User: What surface does this nanobody cover on its target, the acyl carrier protein from Acidiphilium?

Target: MNADFKILHDIFATELADPTLDLTPDTALADIPGWDSVNLSCVILGVETKFGIVFTPAQMDHLETVADFLTVIESGSKAAS

Starting nanobody: QVQLVESGGGLVQAGGSLRLSCAASRSDSRLYIAGWYRQAPGKQRELVADIFTKGRTKYADSVKGRFTIARDNAKNTAYLQMNSLKPEDTAVYYCNALVSEGRLTPLWGQGTQVTVSS

Predicted complex (target, then binder):
């Protein structure tokens, strides 16, 4: 399992308050149980903090799946300390 | 500093329509993920509609087929078109959005009253 994916999964589980969350990279954000505009905003900000990155407008416009988060992390980041 | 400003609320008869607007207060702001929430007296705030970064939408079951959310990024505005309004839609409607003005900031609007009379 990719270390970045594990960290990302934990961010989702925390912000959605769902420790039983079971995501895969191909999971569509719109299909995640219990997610809404508030908790997705928190996930995005949590990713910026954990990985020390800044989402660009193009990256924001392109977010559809969990894998899209991984693409942003890998293109502009280092592992979260 | 940026704020979200709601407008378009008011009093309307059952069966009527309203269009709510939620605009970022600064012209250099960009509006991402946005949603409308509502709170009736004595109830908890509930999701009404969300619009995602690629324009995908999600609606509460109670409003599906009657309400439509849209976003205009060029105008930094999210809209909620409310058709076939019912008295049970009476609430204060709040917008929430992730807004960029150099960095991403989650914001809430101050709320706009919608009252649907029978």

Model: It covers the helix from the target's Ser37 to Leu45, the loop before it, and a patch around Met60 and Asp61. Numbering is sequential along each chain, not an antibody scheme. All structures and binding effects here are computed, and none has been tested experimentally.

User: What does arginine in place of the binder's Lys54 do? This CDR2 lysine rests against the target's His62 and Glu64.

Model: The mutation is computed to be neutral, so the start remains the current lead. Arginine adds contact with the target's Asp61 and a salt bridge to Glu64, without evident benefit.

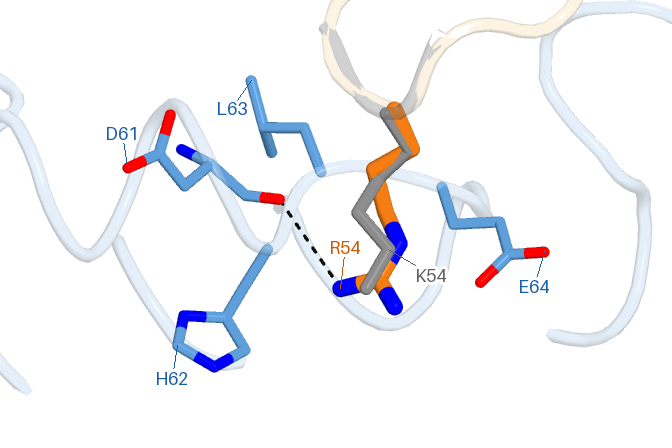
Arginine in place of Lys54 near Asp61, His62 and Glu64, with the old side chain gray, the new one orange and target residues blue. The close-ups each come from a single predicted structure, whose polar contacts are dashed; the text follows the consensus of the predictions, so the two can differ.

User: And leucine in place of Pro106, which meets the target's Leu45 from CDR3?

Model: That is computed to be favorable, and the candidate becomes the current lead. Leucine lies against the target's Ser41, and the binder's Leu104 gains the target's Phe55, though two CDR2 contacts fade. Replacing rigid proline may let CDR3 settle better.

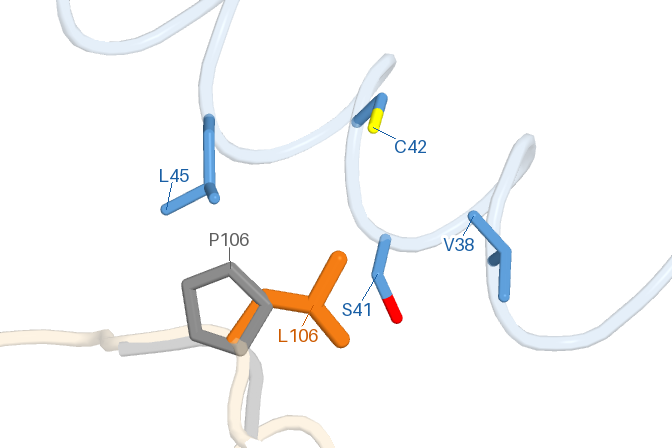
Leucine in place of Pro106, beside the target's Ser41 and Leu45.

User: On this lead, Lys54 touches only the target's Glu64. How does arginine in place of Lys54 fare now?

Model: Again it is computed to be neutral and is not kept, although the salt bridge to Glu64 forms.

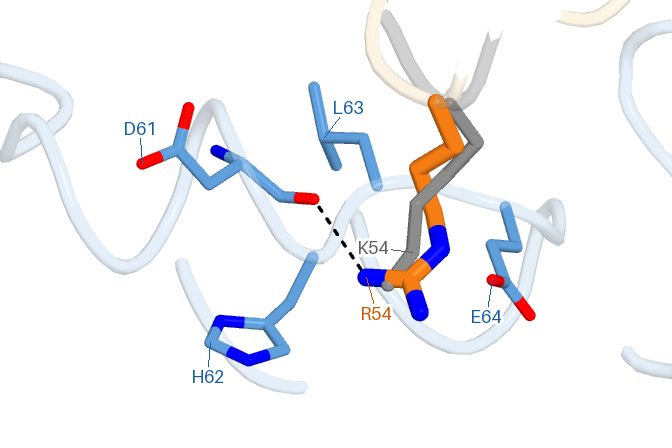
Arginine in place of Lys54, near the target's Glu64.

User: CDR1's Arg30 makes a salt bridge with the target's Asp61. What about methionine in place of Arg30?

Model: This candidate is computed to be unfavorable. Methionine finds no stable partner, and the binder's Thr53 loses its backbone hydrogen bond to the target's Leu63. The charge pair probably steadies this side of the interface.

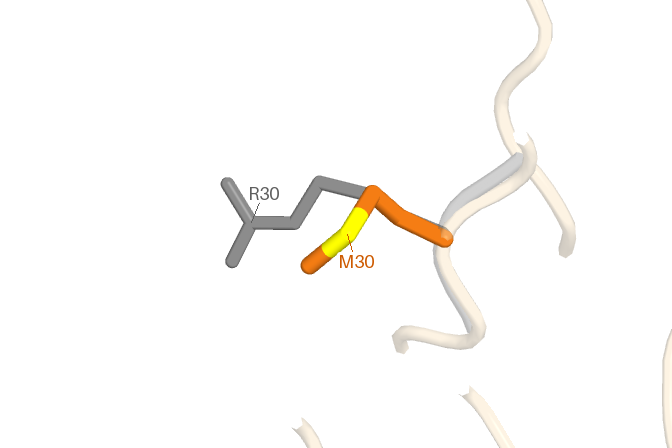
Methionine in place of Arg30, with the old binder laid onto the new pose and no target residue close enough to draw.

User: What about lysine in place of Ile33, a CDR1 residue nestled against the target's Ser37 and Leu40?

Model: The effect is computed to be strongly unfavorable, and no reliable binding arrangement emerges. Burying a charge beside a leucine is probably costly.

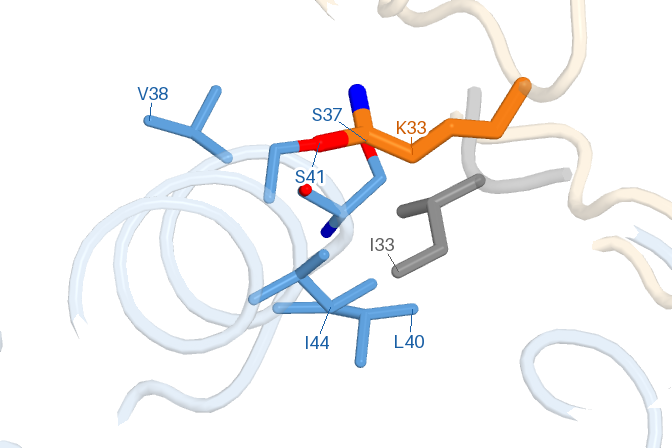
Lysine in place of Ile33, near the target's Ser37 and Leu40.

User: Lys58 in CDR2 touches the target's Trp35 and hydrogen-bonds to its backbone. What follows from arginine in place of Lys58?

Model: It is computed to be neutral, and lysine stays. Arginine shifts toward the target's Asp36 but preserves the backbone bond, so either donor seems adequate.

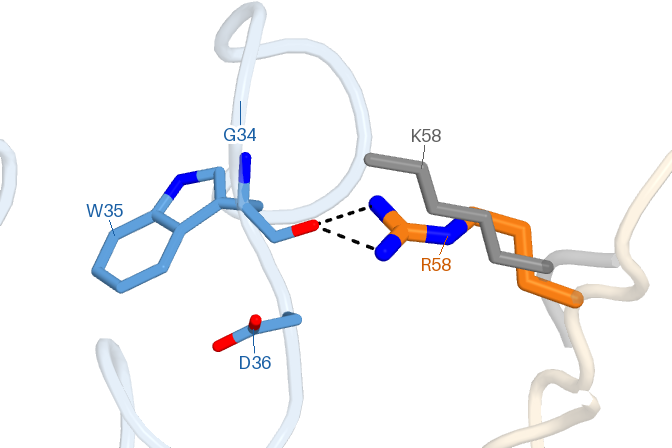
Arginine in place of Lys58, by the target's Trp35 and Asp36.

User: And valine in place of CDR1's Gly35, which only grazes the target's Ser37?

Model: That mutation is computed to be highly unfavorable. Valine contacts the target's Ser37 and Val38, but the binder's Tyr37 loses its hydrogen bond to that serine, and CDR2 loses contacts too. There appears to be no room for a side chain.

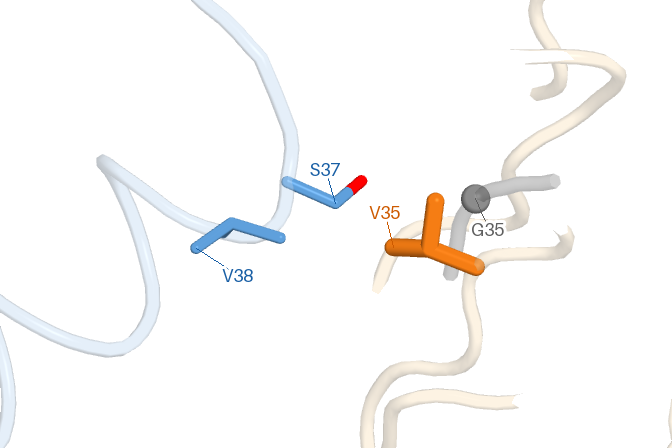
Valine in place of Gly35, facing the target's Ser37 and Val38.

User: What of isoleucine in place of Thr53, the CDR2 residue bonded to the target's Leu63 backbone?

Model: Computed binding is about the same, and the lead holds. Isoleucine trades the hydrogen bond for packing against the target's Met60, Asp61 and Leu63, apparently an even exchange.

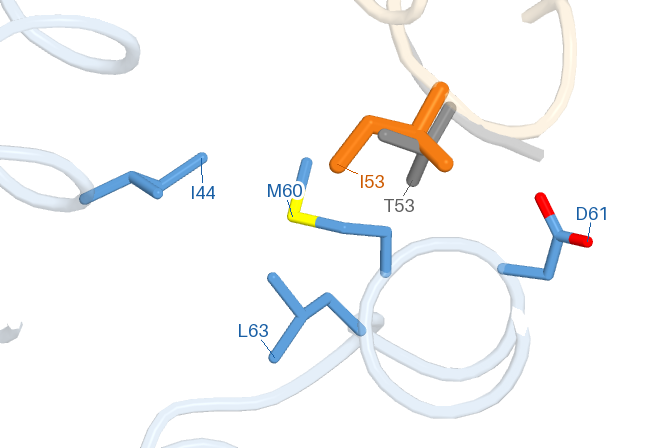
Isoleucine in place of Thr53, near the target's Met60, Asp61 and Leu63.

User: How about leucine in place of Ile33, at its contact with the target's Ser37 and Leu40?

Model: This is computed to be neutral and is left behind. Leucine keeps Leu40 and swaps Ser37 for Ser41, suggesting that hydrophobic character matters more here than exact branching.

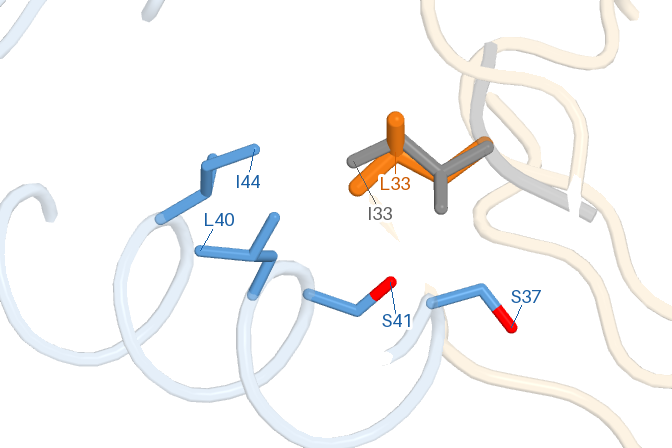
Leucine in place of Ile33, beside the target's Leu40 and Ser41.

User: CDR3's Leu98 sits on the target's Ser41, Ile44 and Leu45. What does asparagine in place of Leu98 do?

Model: The change is computed to be very unfavorable, leaving no trustworthy model of the complex. Asparagine is similar in size, but its polar amide likely suits this greasy helix face poorly.

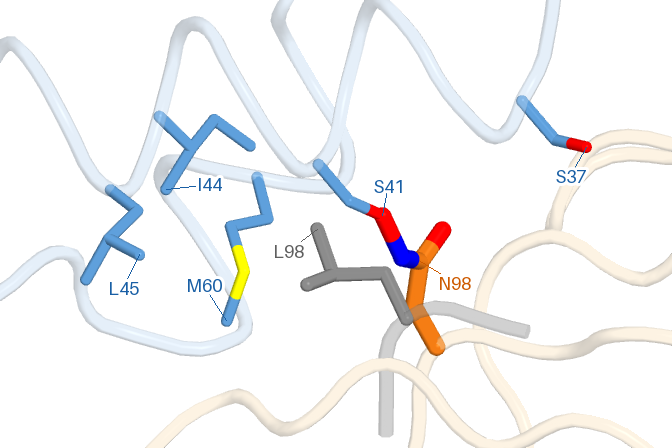
Asparagine in place of Leu98, near the target's Ser41, Ile44 and Leu45.

User: And leucine in place of Phe52, the CDR2 ring against the target's Leu29, Trp35 and Leu40?

Model: Computed to be favorable, this candidate becomes the current lead and retains Leu106. The new leucine keeps the target's Leu29 and Trp35, exchanging Leu40 for Ala30, while the binder's Thr53 gains a hydrogen bond to the target's Met60 backbone. A smaller hydrophobe may let CDR2 seat more snugly.

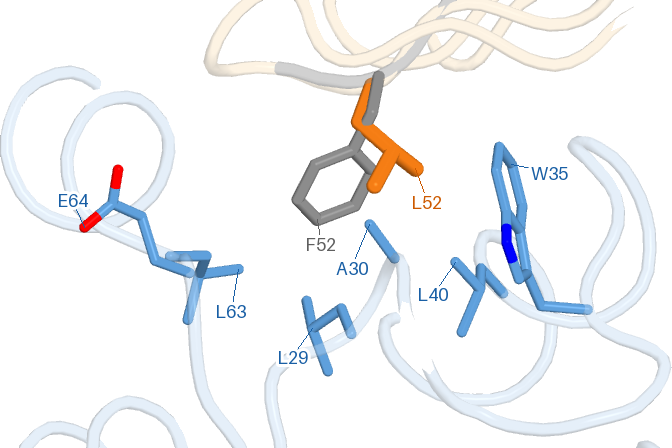
Leucine in place of Phe52, among the target's Leu29, Ala30 and Trp35.

User: Lys54 now forms a salt bridge with the target's Glu64. What about serine in place of Lys54?

Model: The result is computed to be neutral, so lysine remains. Serine still touches Glu64 without the bridge. As with arginine, the charge pair seems to count for little, perhaps because water competes for it.

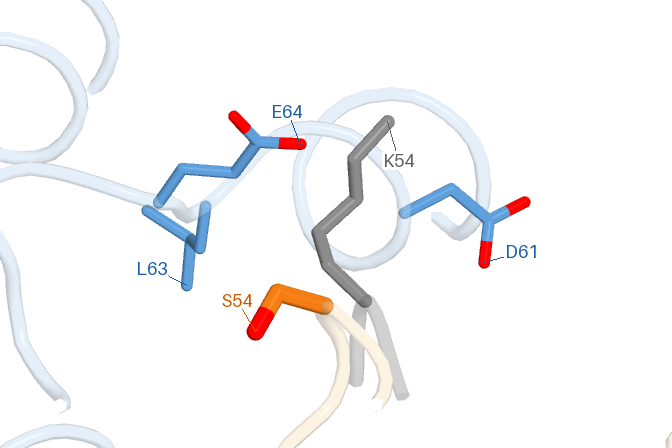
Serine in place of Lys54, near the target's Glu64.

User: What happens with valine in place of Leu98, which spans the target's Ser41, Ile44 and Leu45?

Model: It is computed to be strongly unfavorable. Valine reaches only Ser41, and new contacts elsewhere do not compensate. It is hydrophobic but probably too short.

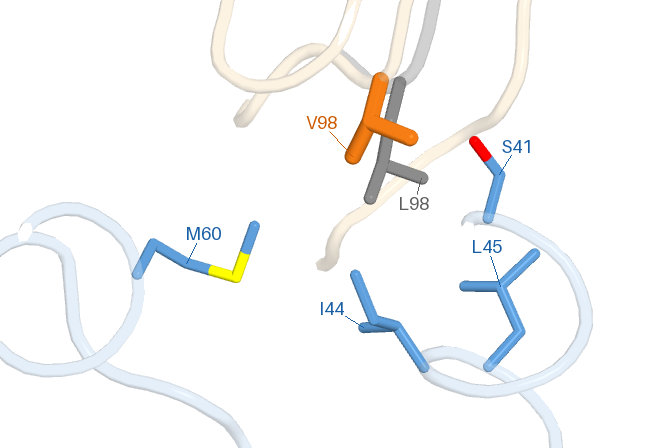
Valine in place of Leu98, opposite the target's Ser41, Ile44 and Leu45.

User: And serine in place of Gly35, just brushing the target's Ser37?

Model: That is computed to be unfavorable by a wide margin. The new serine hardly contacts the target, yet the binder's Tyr37 and Asn96 both lose hydrogen bonds to Ser37. Even a small side chain seems to disturb this network.

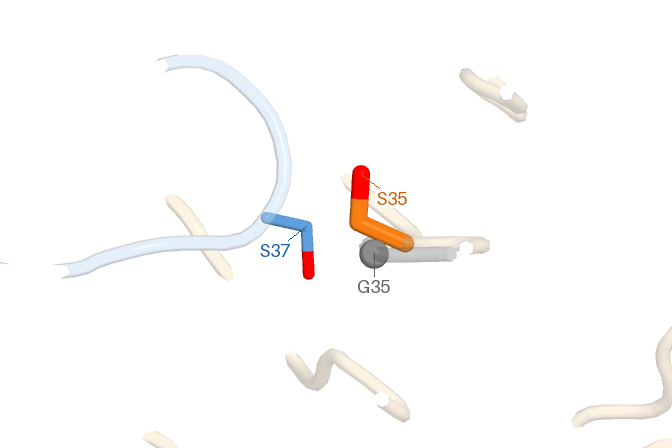
Serine in place of Gly35, by the target's Ser37.

User: How does tyrosine in place of Leu98 fare, where leucine covers the target's Ser41, Ile44 and Leu45?

Model: This mutation is computed to be severely unfavorable, with no dependable bound structure. The ring may be too bulky for the site.

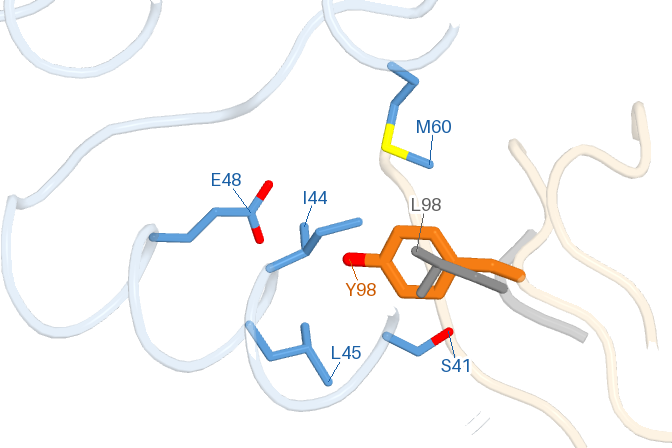
Tyrosine in place of Leu98, near the target's Ile44, Leu45 and Glu48.

User: CDR2's Asp50 touches the target's Trp35 and Asp36 and hydrogen-bonds to both the side chain and backbone of Ser37. What about tyrosine in place of Asp50?

Model: The effect is computed to be large and unfavorable. Tyrosine lies against Asp36 and Ser37 but makes neither bond, and the binder's Leu52 loses its contacts, despite gains by the binder's Tyr37. A compact carboxylate probably grips the start of the helix as a ring cannot.

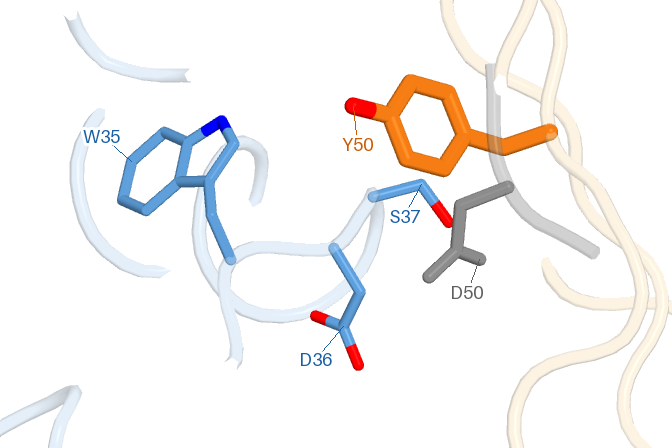
Tyrosine in place of Asp50, near the target's Trp35, Asp36 and Ser37.

User: And valine in place of Thr53, now bonded to the target's backbone at Met60 and Leu63?

Model: It is computed to be neutral, leaving the lead unchanged. Valine rests on the target's Met60 and Asp61. As with isoleucine, packing seems to make up for lost hydrogen bonding.

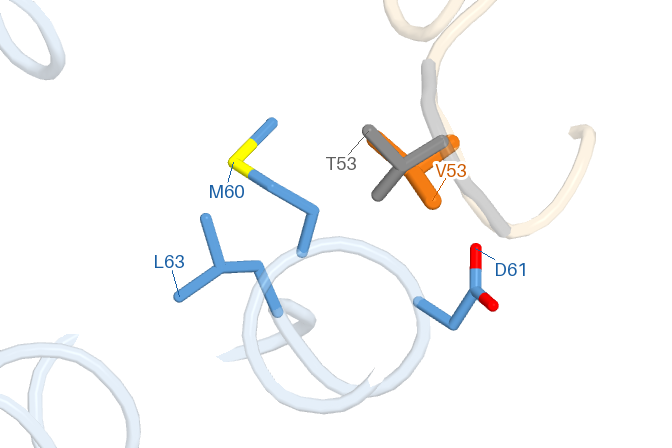
Valine in place of Thr53, near the target's Met60, Asp61 and Leu63.

User: Leu52 contacts the target's Leu29, Ala30 and Trp35. What does valine in place of Leu52 do?

Model: This candidate is computed to be unfavorable. Valine retains only Trp35, and the binder's Thr53 loses its bond to the target's Met60. Leucine appears to fit between a ring that is too large and a valine that falls short.

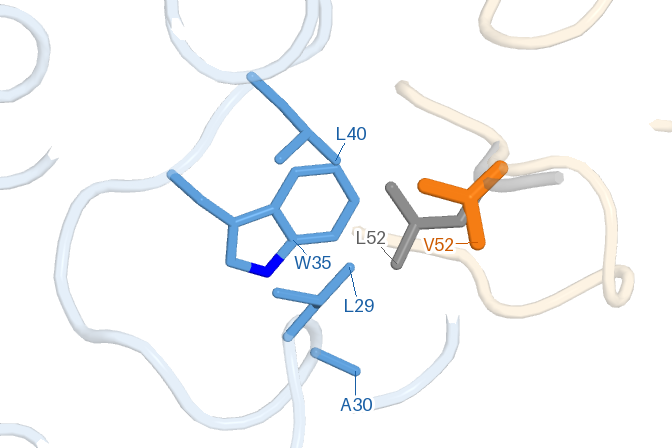
Valine in place of Leu52, near the target's Leu29, Ala30 and Trp35.

User: What about phenylalanine in place of Leu98, against the target's Ser41, Ile44 and Leu45?

Model: It is computed to be strongly unfavorable. The ring keeps all those contacts and adds the target's Met60, so the contacts do not explain the result. Given tyrosine's outcome, aromatic bulk may be the difficulty.

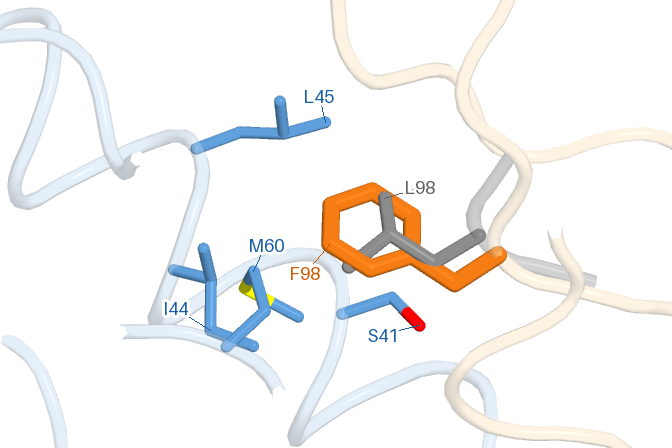
Phenylalanine in place of Leu98, by the target's Ser41, Ile44, Leu45 and Met60.

User: Which design is best overall, and what does this target want?

Model: The best carries leucine in place of Pro106 and leucine in place of Phe52. It is predicted to bind far better than the start, with moderate confidence in the modeled interface.

Final nanobody: QVQLVESGGGLVQAGGSLRLSCAASRSDSRLYIAGWYRQAPGKQRELVADILTKGRTKYADSVKGRFTIARDNAKNTAYLQMNSLKPEDTAVYYCNALVSEGRLTLLWGQGTQVTVSS

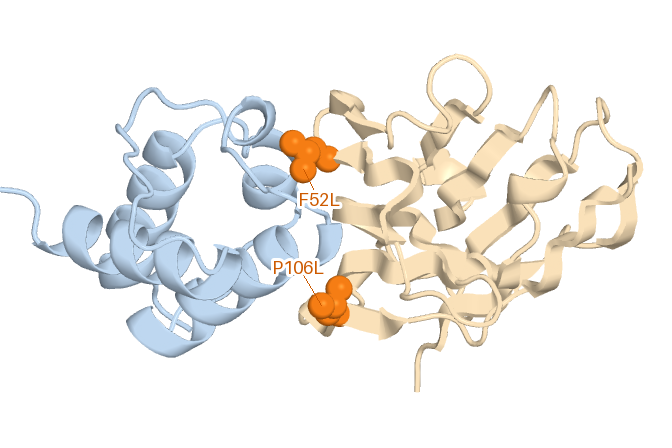
The whole final complex, with the target pale blue, the binder pale orange and the changed side chains as orange spheres.

The predictions favor aliphatic side chains of the right length: leucine at binder position 98 over the target's Ile44 and Leu45, leucine at 52 against Leu29 and Trp35, leucine at 106 by Ser41, and isoleucine or leucine at 33 on Leu40. They also favor keeping the binder's Asp50, Tyr37 and Asn96 bonded to the target's Ser37, with glycine at binder position 35 leaving room, and the binder's Arg30 paired with the target's Asp61. Binder positions 53, 54 and 58 tolerate the alternatives tried.

They argue against lysine at 33, added bulk at 35 or 50, loss of the charge at 30, valine at 52, and polar, shorter or aromatic residues at 98.